Q: A leucine lies amid the helices of the target site, with several of a nanobody's loops gathered on it. The target is an Hpt domain-containing protein from Cryobacterium.

Target: MTREEGAHLEQAALRDLDEQLGGDSVPQQRFVGDFVALWGVRTERLERALDHAHLHDADVVLLSIRSTSRMLGAVRLEAEAALMHRAVLRGDVSVARAHLPRLCSLGTEACRDLKAHFSL

Starting nanobody: QVQLVESGGGSAQPGGSLRLSCAVSGSIANIEAMGWFRQAPGKQRELVARIFHAPETINYADSVKGRFTISRDNGWNTVYLQSNSLKPEDSAVYYCNVGKLSAPLFELKTYWGQGTQVTVSS

Here is the predicted structure of the unmutated complex.
């Protein structure tokens, strides 16, 4: 399997993002840049929330990851976050934590592809 | 910039029903989820029911599935919880919760109501 499979970005989602942001390229670049810049902080916050069983914090982070991944067309990242999110909503911390390595890998790949696509 | 006002709480007998409402005012753009959580004394706040925006899906806590129904109006201005077949263990403060992405940075923020007490006698 190629690296492109893991970080594939749907072009339709990127066009929809532009529409959602009013068609101005400055907000789109800002949104993408913030996603990339905040990825590490979000994964650290998620890991700490799971370590302390702070399930509301985990819920908030995962909702944000799912929403932003959907908007960016990062379909594999959104799917992994959704699996993890369902475990958090059931209170199953150990299952949720088991998804963290793949979530982080997919997010890092998405960030790399976004940087290349938008020349960040 | 979102205010949440719960109503409909109160006392019920076991097997009874209550309908909770949460009025959402202010900016409702970019709502990603809304629903209900509850907290009994000495326990962590727990999910009861939540509607996610796109695709629209609903999650229920296992303890309420089949007894409680969450719904909303078409404009996302009000979310409802129809709570049927109430049990003493349903007694708690019920909180409305809205998660929305704040433009332009799309940071997720959550907003909570003040809570409404539901008490089911035994």

How is each change judged?

A: Every structure and every effect on binding is computed from a model of the interface, not measured. Each step is compared with the template, the best design so far. Numbering runs sequentially along each chain, without an antibody scheme, making that leucine target Leu63.

Q: Binder Glu32 hydrogen-bonds to target Ser67 and pairs with Arg70, binder Arg50 pairs with target Asp59, and binder Leu108 rests on target Val60, Leu63 and Ser64. Do E32L, R50H and L108I weaken or strengthen binding?

A: They weaken predicted binding, so the template stays. No reliable pose emerges. Losing the salt bridges is a plausible cause, but the changes cannot be separated.

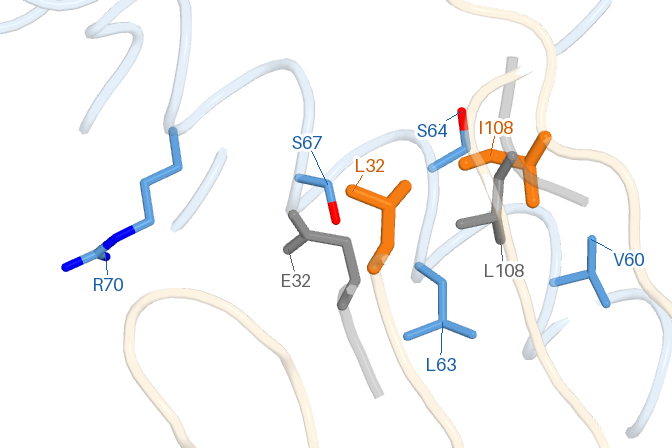
L108I and E32L beside target Val60, Leu63, Ser64, Ser67 and Arg70, with old side chains gray, new ones orange and target residues blue. The close-ups each come from a single predicted structure, whose polar contacts are dashed; only those that persist from model to model count as bonds in the text.

Q: Is R50Y alone, replacing the partner of target Asp59, favourable or unfavourable?

A: Unfavourable in the prediction, and it is dropped. The binder's placement is uncertain, but neutral tyrosine cannot form a salt bridge, which suggests that arginine's charge matters.

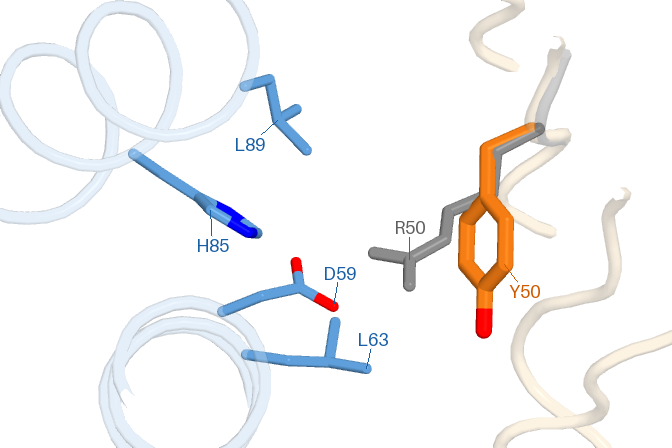
R50Y laid onto the earlier design's pose, near target Asp59, Leu63, His85 and Leu89.

Q: In CDR2, Asn59 only grazes target Leu89. Would N59F compromise the binder's hold?

A: Unlikely; the predicted hold tightens greatly, and this becomes the template. The ring lies against target Arg86, Leu89 and Arg90, probably burying the leucine and the arginines' hydrocarbon stems. Binder Phe52 also gains contact with target Leu89.

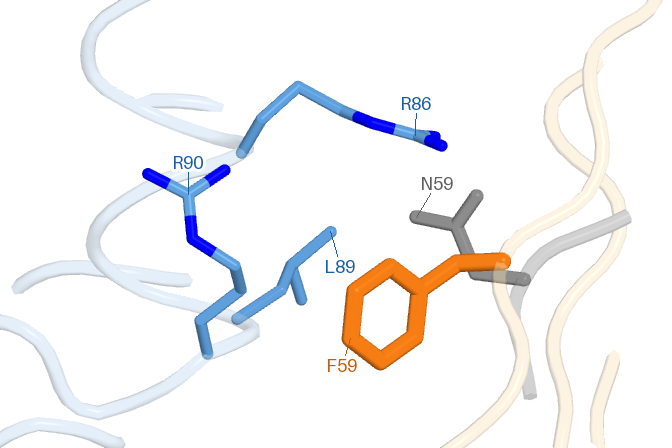
N59F with target Arg86, Leu89 and Arg90.

Q: Binder Phe52 sits on target Leu63, His85 and Leu89, binder His53 has no steady partner, and binder Phe106 meets target Phe31 and Met71. Is the F52Q, H53D, F106I variant worse than the template?

A: Yes, it is predicted to be far worse and is discarded. With no dependable pose, I can only suspect that polar glutamine covers the target's leucines poorly.

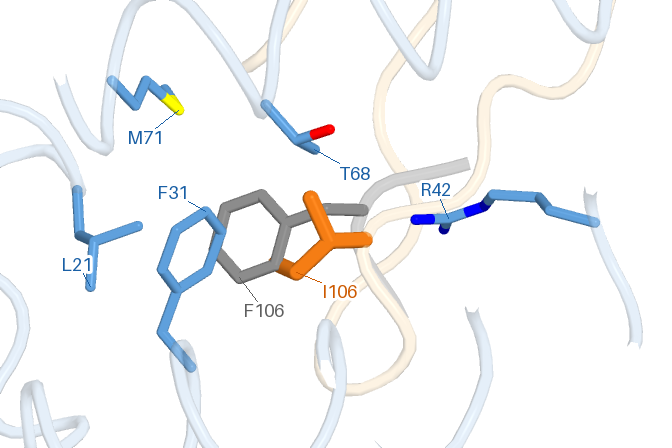
F106I among target Leu21, Phe31, Arg42, Thr68 and Met71.

Q: F59N removes the ring from target Arg86, Leu89 and Arg90, G99A alters a residue without steady contacts, and L108I reshapes one on target Val60 and Leu63. Is binding gained or reduced?

A: Gained, by the prediction, and all three enter the template. Binder Ile108 adds packing on target Ser64 and keeps the backbone hydrogen bond there, while binder Ala99 brushes target Leu63. A snugger fit may help, though the contacts hardly explain how it outweighs losing the ring.

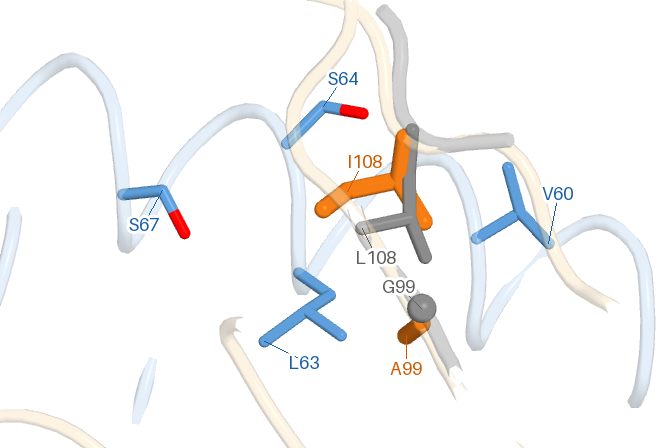
L108I and G99A with target Val60, Leu63, Ser64 and Ser67.

Q: Binder Phe52 now covers target Leu63 and His85, binder Leu105 lies on target Asp34 and Leu38, and binder Glu107 skims target Arg42. Are F52N, L105A and E107A expected to increase affinity?

A: No; a large decrease is expected, and the template stands. The smaller replacements make only glancing contact, and position 105 loses its backbone hydrogen bond to target Arg42. Reduced hydrophobic burial is a likely cost.

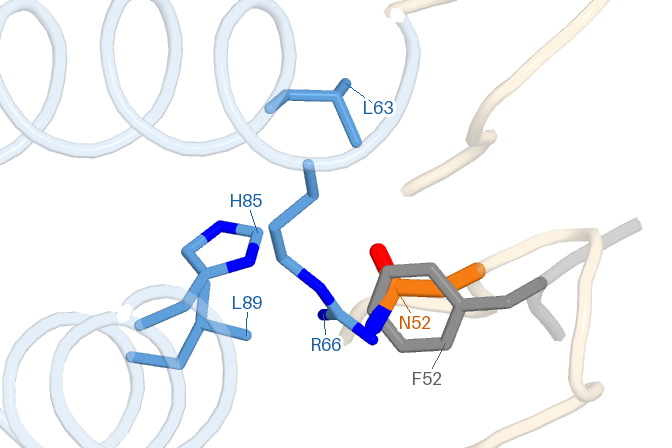
F52N with target Leu63, Arg66, His85 and Leu89.

Q: Binder Ile58 makes no lasting contact with the target. Does I58T weaken or strengthen binding?

A: Neither; predicted binding is about steady, and the change is not kept. Threonine finds no partner either, which probably explains the indifference.

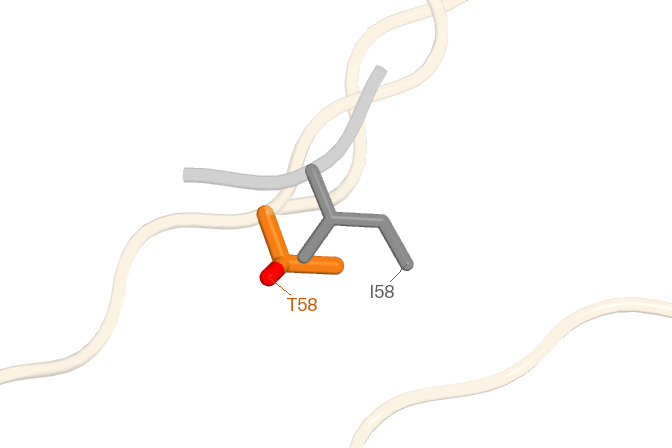
I58T, with no target residue close enough to draw.

Q: Binder Glu32 engages target Ser67 and Arg70, binder Ala99 brushes target Leu63, and binder Leu105 meets target Asp34, Leu38 and Arg42. Are E32S, A99V and L105Y favourable or unfavourable together?

A: Strongly unfavourable in the model, so none is kept. The complex has no trustworthy arrangement. Serine cannot preserve the salt bridge, and the larger residues might crowd the interface, but either explanation is conjecture.

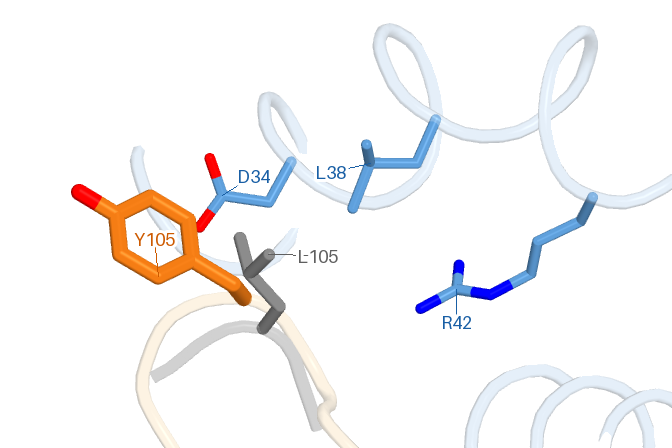
L105Y beside target Asp34, Leu38 and Arg42.

Q: Binder Ala33 grazes target Leu63, binder Phe106 rests on target Phe31 and Met71, and binder Thr110 skims target His56 and Val60. Would A33V, F106L and T110I compromise the hold?

A: Yes, severely, according to the prediction, and the template remains. Binder Val33 settles on target Leu63, and binder Leu106 on target Phe31, Asp34, Phe35 and Thr68. However, binder Ile108 loses its packing on target Val60, and binder Ala54 its backbone bond to target Arg70. Such losses elsewhere may outweigh the local gains.

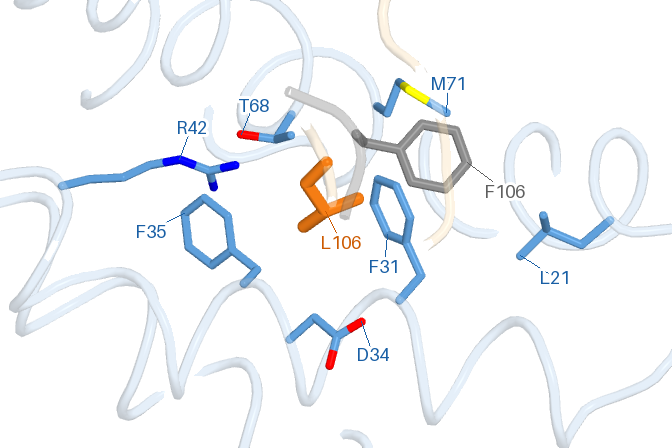
F106L among target residues including Phe31, Asp34, Phe35, Arg42 and Thr68.

Q: Next come A54V, where the backbone bonds to target Arg70, P104I, where there is no steady contact, and T110E, at the fringe of target His56 and Val60. Is this variant worse at binding?

A: No, it is predicted to be better and becomes the template. Binder Glu110 hydrogen-bonds to target His56 and lies against it and Val60. Binder Ile104 gains a backbone bond to target Arg30, and binder Val54 retains target Arg70. A carboxylate plausibly suits the histidine, though the credit belongs to the group.

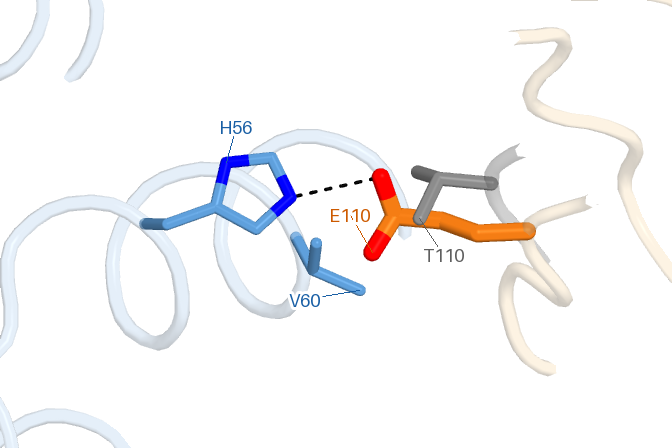
T110E with target His56 and Val60.

Q: Binder Glu32 pairs with target Arg70, binder Leu101 touches target Thr68, and binder Glu110 bonds to target His56. Is binding gained or reduced with E32Q, L101Y and E110I?

A: Sharply reduced in the prediction, so these are dropped. The pose shifts. Binder Tyr101 spreads over target Phe31, Thr68 and Met71, but binder Gln32 trades the salt bridge for a hydrogen bond, and binder Ile110 loses target His56. Extra packing apparently fails to replace the polar links.

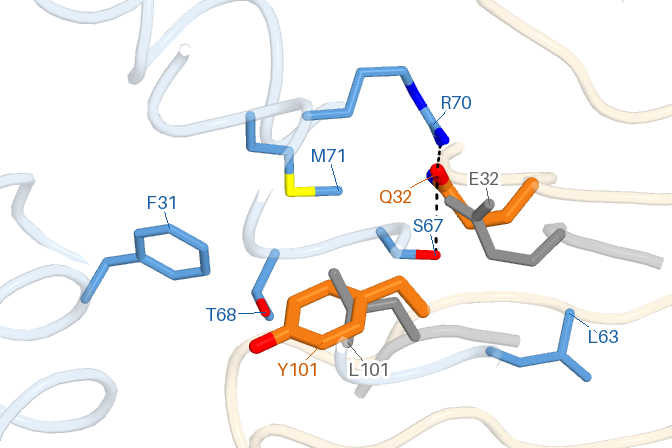
E32Q and L101Y with target Phe31, Leu63, Ser67, Thr68, Arg70 and Met71.

Q: Binder Phe52 covers target Leu63, His85 and Leu89, binder Val54 meets target Arg70, and binder Leu101 meets target Thr68. Are F52K, V54I and L101T expected to raise affinity?

A: No; a steep fall is expected, and the template holds. The model cannot place this binder with confidence. A lysine charge against leucines could be costly, although it is not tested alone.

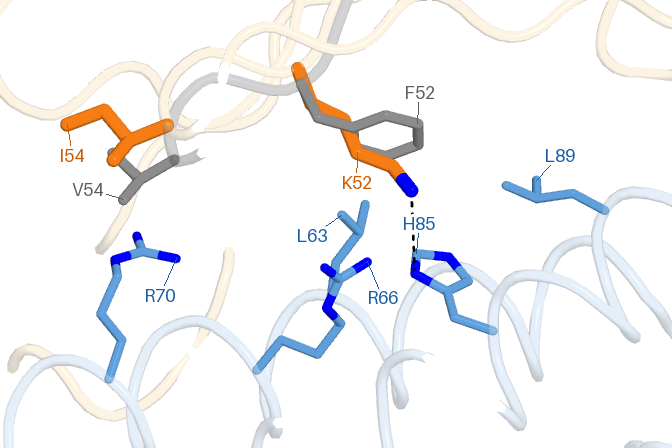
F52K and V54I near target Leu63, Arg66, Arg70, His85 and Leu89.

Q: Binder Pro55 grazes target Arg66, binder Leu101 touches target Thr68, and binder Phe106 nestles among target residues including Phe31, Phe35 and Met71. Do P55L, L101F and F106L weaken or strengthen binding?

A: Neither; computed binding is roughly level, and the template is unchanged. Binder Leu106 gives up target Met71 and Leu72, while binder Phe101 picks up target Phe31, Ser67 and Met71, perhaps in compensation. Binder Leu55 has no steady partner.

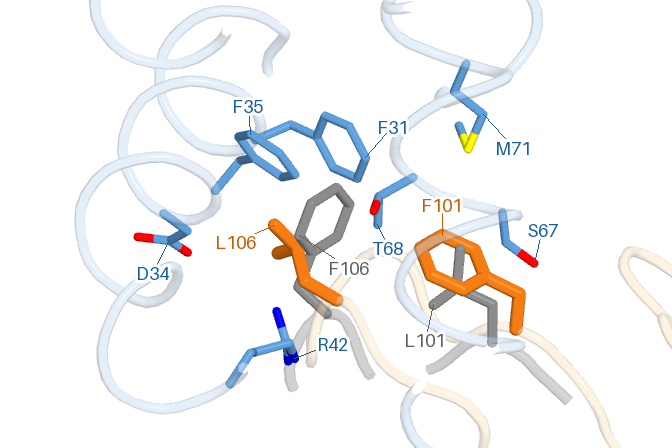
F106L and L101F among target residues including Phe31, Phe35, Ser67, Thr68 and Met71.

Q: R50H replaces the partner of target Asp59, F52N the ring on target Leu63, His85 and Leu89, and I108F the side chain on target Val60, Leu63 and Ser64. Favourable or unfavourable?

A: Highly unfavourable, as modelled, and nothing carries forward. There is no credible pose to inspect. The salt bridge and aromatic packing are presumably lost, and a ring may be too bulky at position 108.

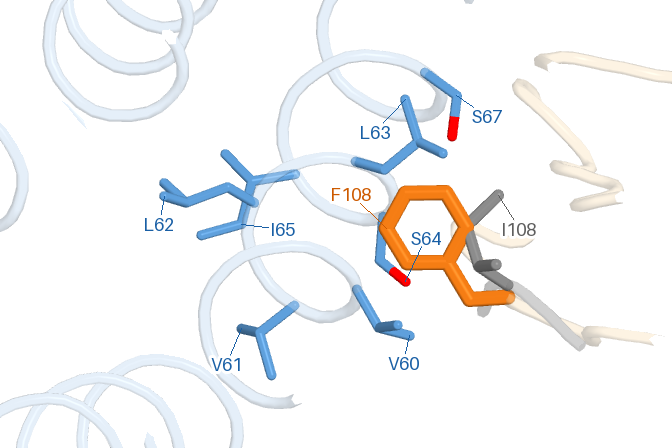
I108F laid onto the earlier design's pose, near target residues including Val60, Leu63, Ser64 and Ser67.

Q: Binder Ala103 skims target Arg30 and Phe31, binder Phe106 fills the patch around target Phe31, Phe35 and Met71, and binder Lys109 has no steady contact. Would A103L, F106V and K109Q compromise the hold?

A: Unlikely; the hold is predicted to tighten, and all three are kept. Binder Leu103 reaches target Leu21, Phe31 and Met71, while binder Val106 retains target Phe31, Asp34 and Phe35. Binder Gln109 stays unengaged, but binder Glu107 gains a salt bridge with target Arg42. CDR3 may fit better with its bulk redistributed.

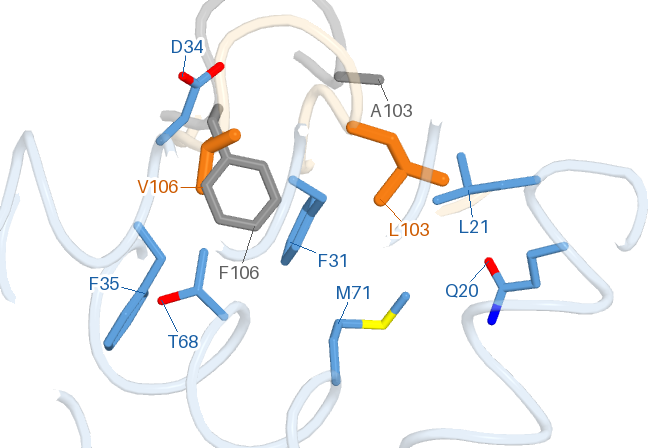
F106V and A103L among target residues including Leu21, Phe31, Asp34, Phe35 and Met71.

Q: Which design is best overall?

A: This last one, predicted to bind far better than the start, with a confidently modelled interface. It carries A54V, G99A, A103L, P104I, F106V, L108I, K109Q and T110E.

Final nanobody: QVQLVESGGGSAQPGGSLRLSCAVSGSIANIEAMGWFRQAPGKQRELVARIFHVPETINYADSVKGRFTISRDNGWNTVYLQSNSLKPEDSAVYYCNVAKLSLILVEIQEYWGQGTQVTVSS

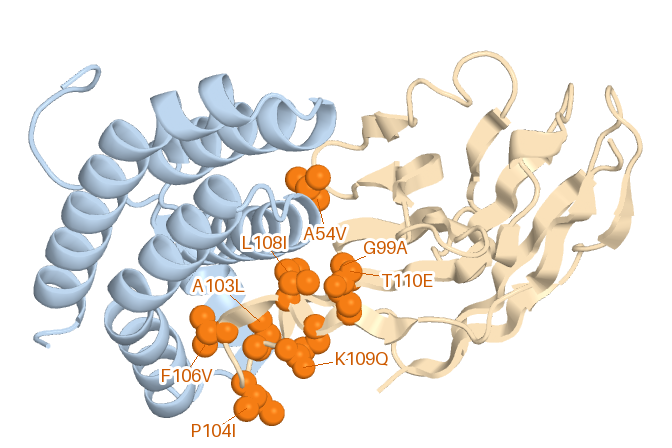
The whole final complex, with the target pale blue, the binder pale orange and side chains that differ from the start as orange spheres.

Q: What does this target want from a binder?

A: The predictions favour hydrophobic packing bordered by matched charges. Binder Phe52 supplies a ring for target Leu63, His85 and Leu89, and binder Ile108 a branched side chain for target Val60, Leu63 and Ser64. Binder Leu101, Leu103 and Val106 share the patch around target Phe31 and Met71, so position 106 need not be aromatic. A ring at binder position 59 helps greatly as a single change, though the best design does without it.

Around that core, they favour binder Arg50 opposite target Asp59, and binder Glu32, Glu107 and Glu110 opposite target Arg70, Arg42 and His56, respectively. They disfavour polar replacements for binder Phe52 and losing the charge at binder position 32 or 50, although of these only position 50 is tested alone.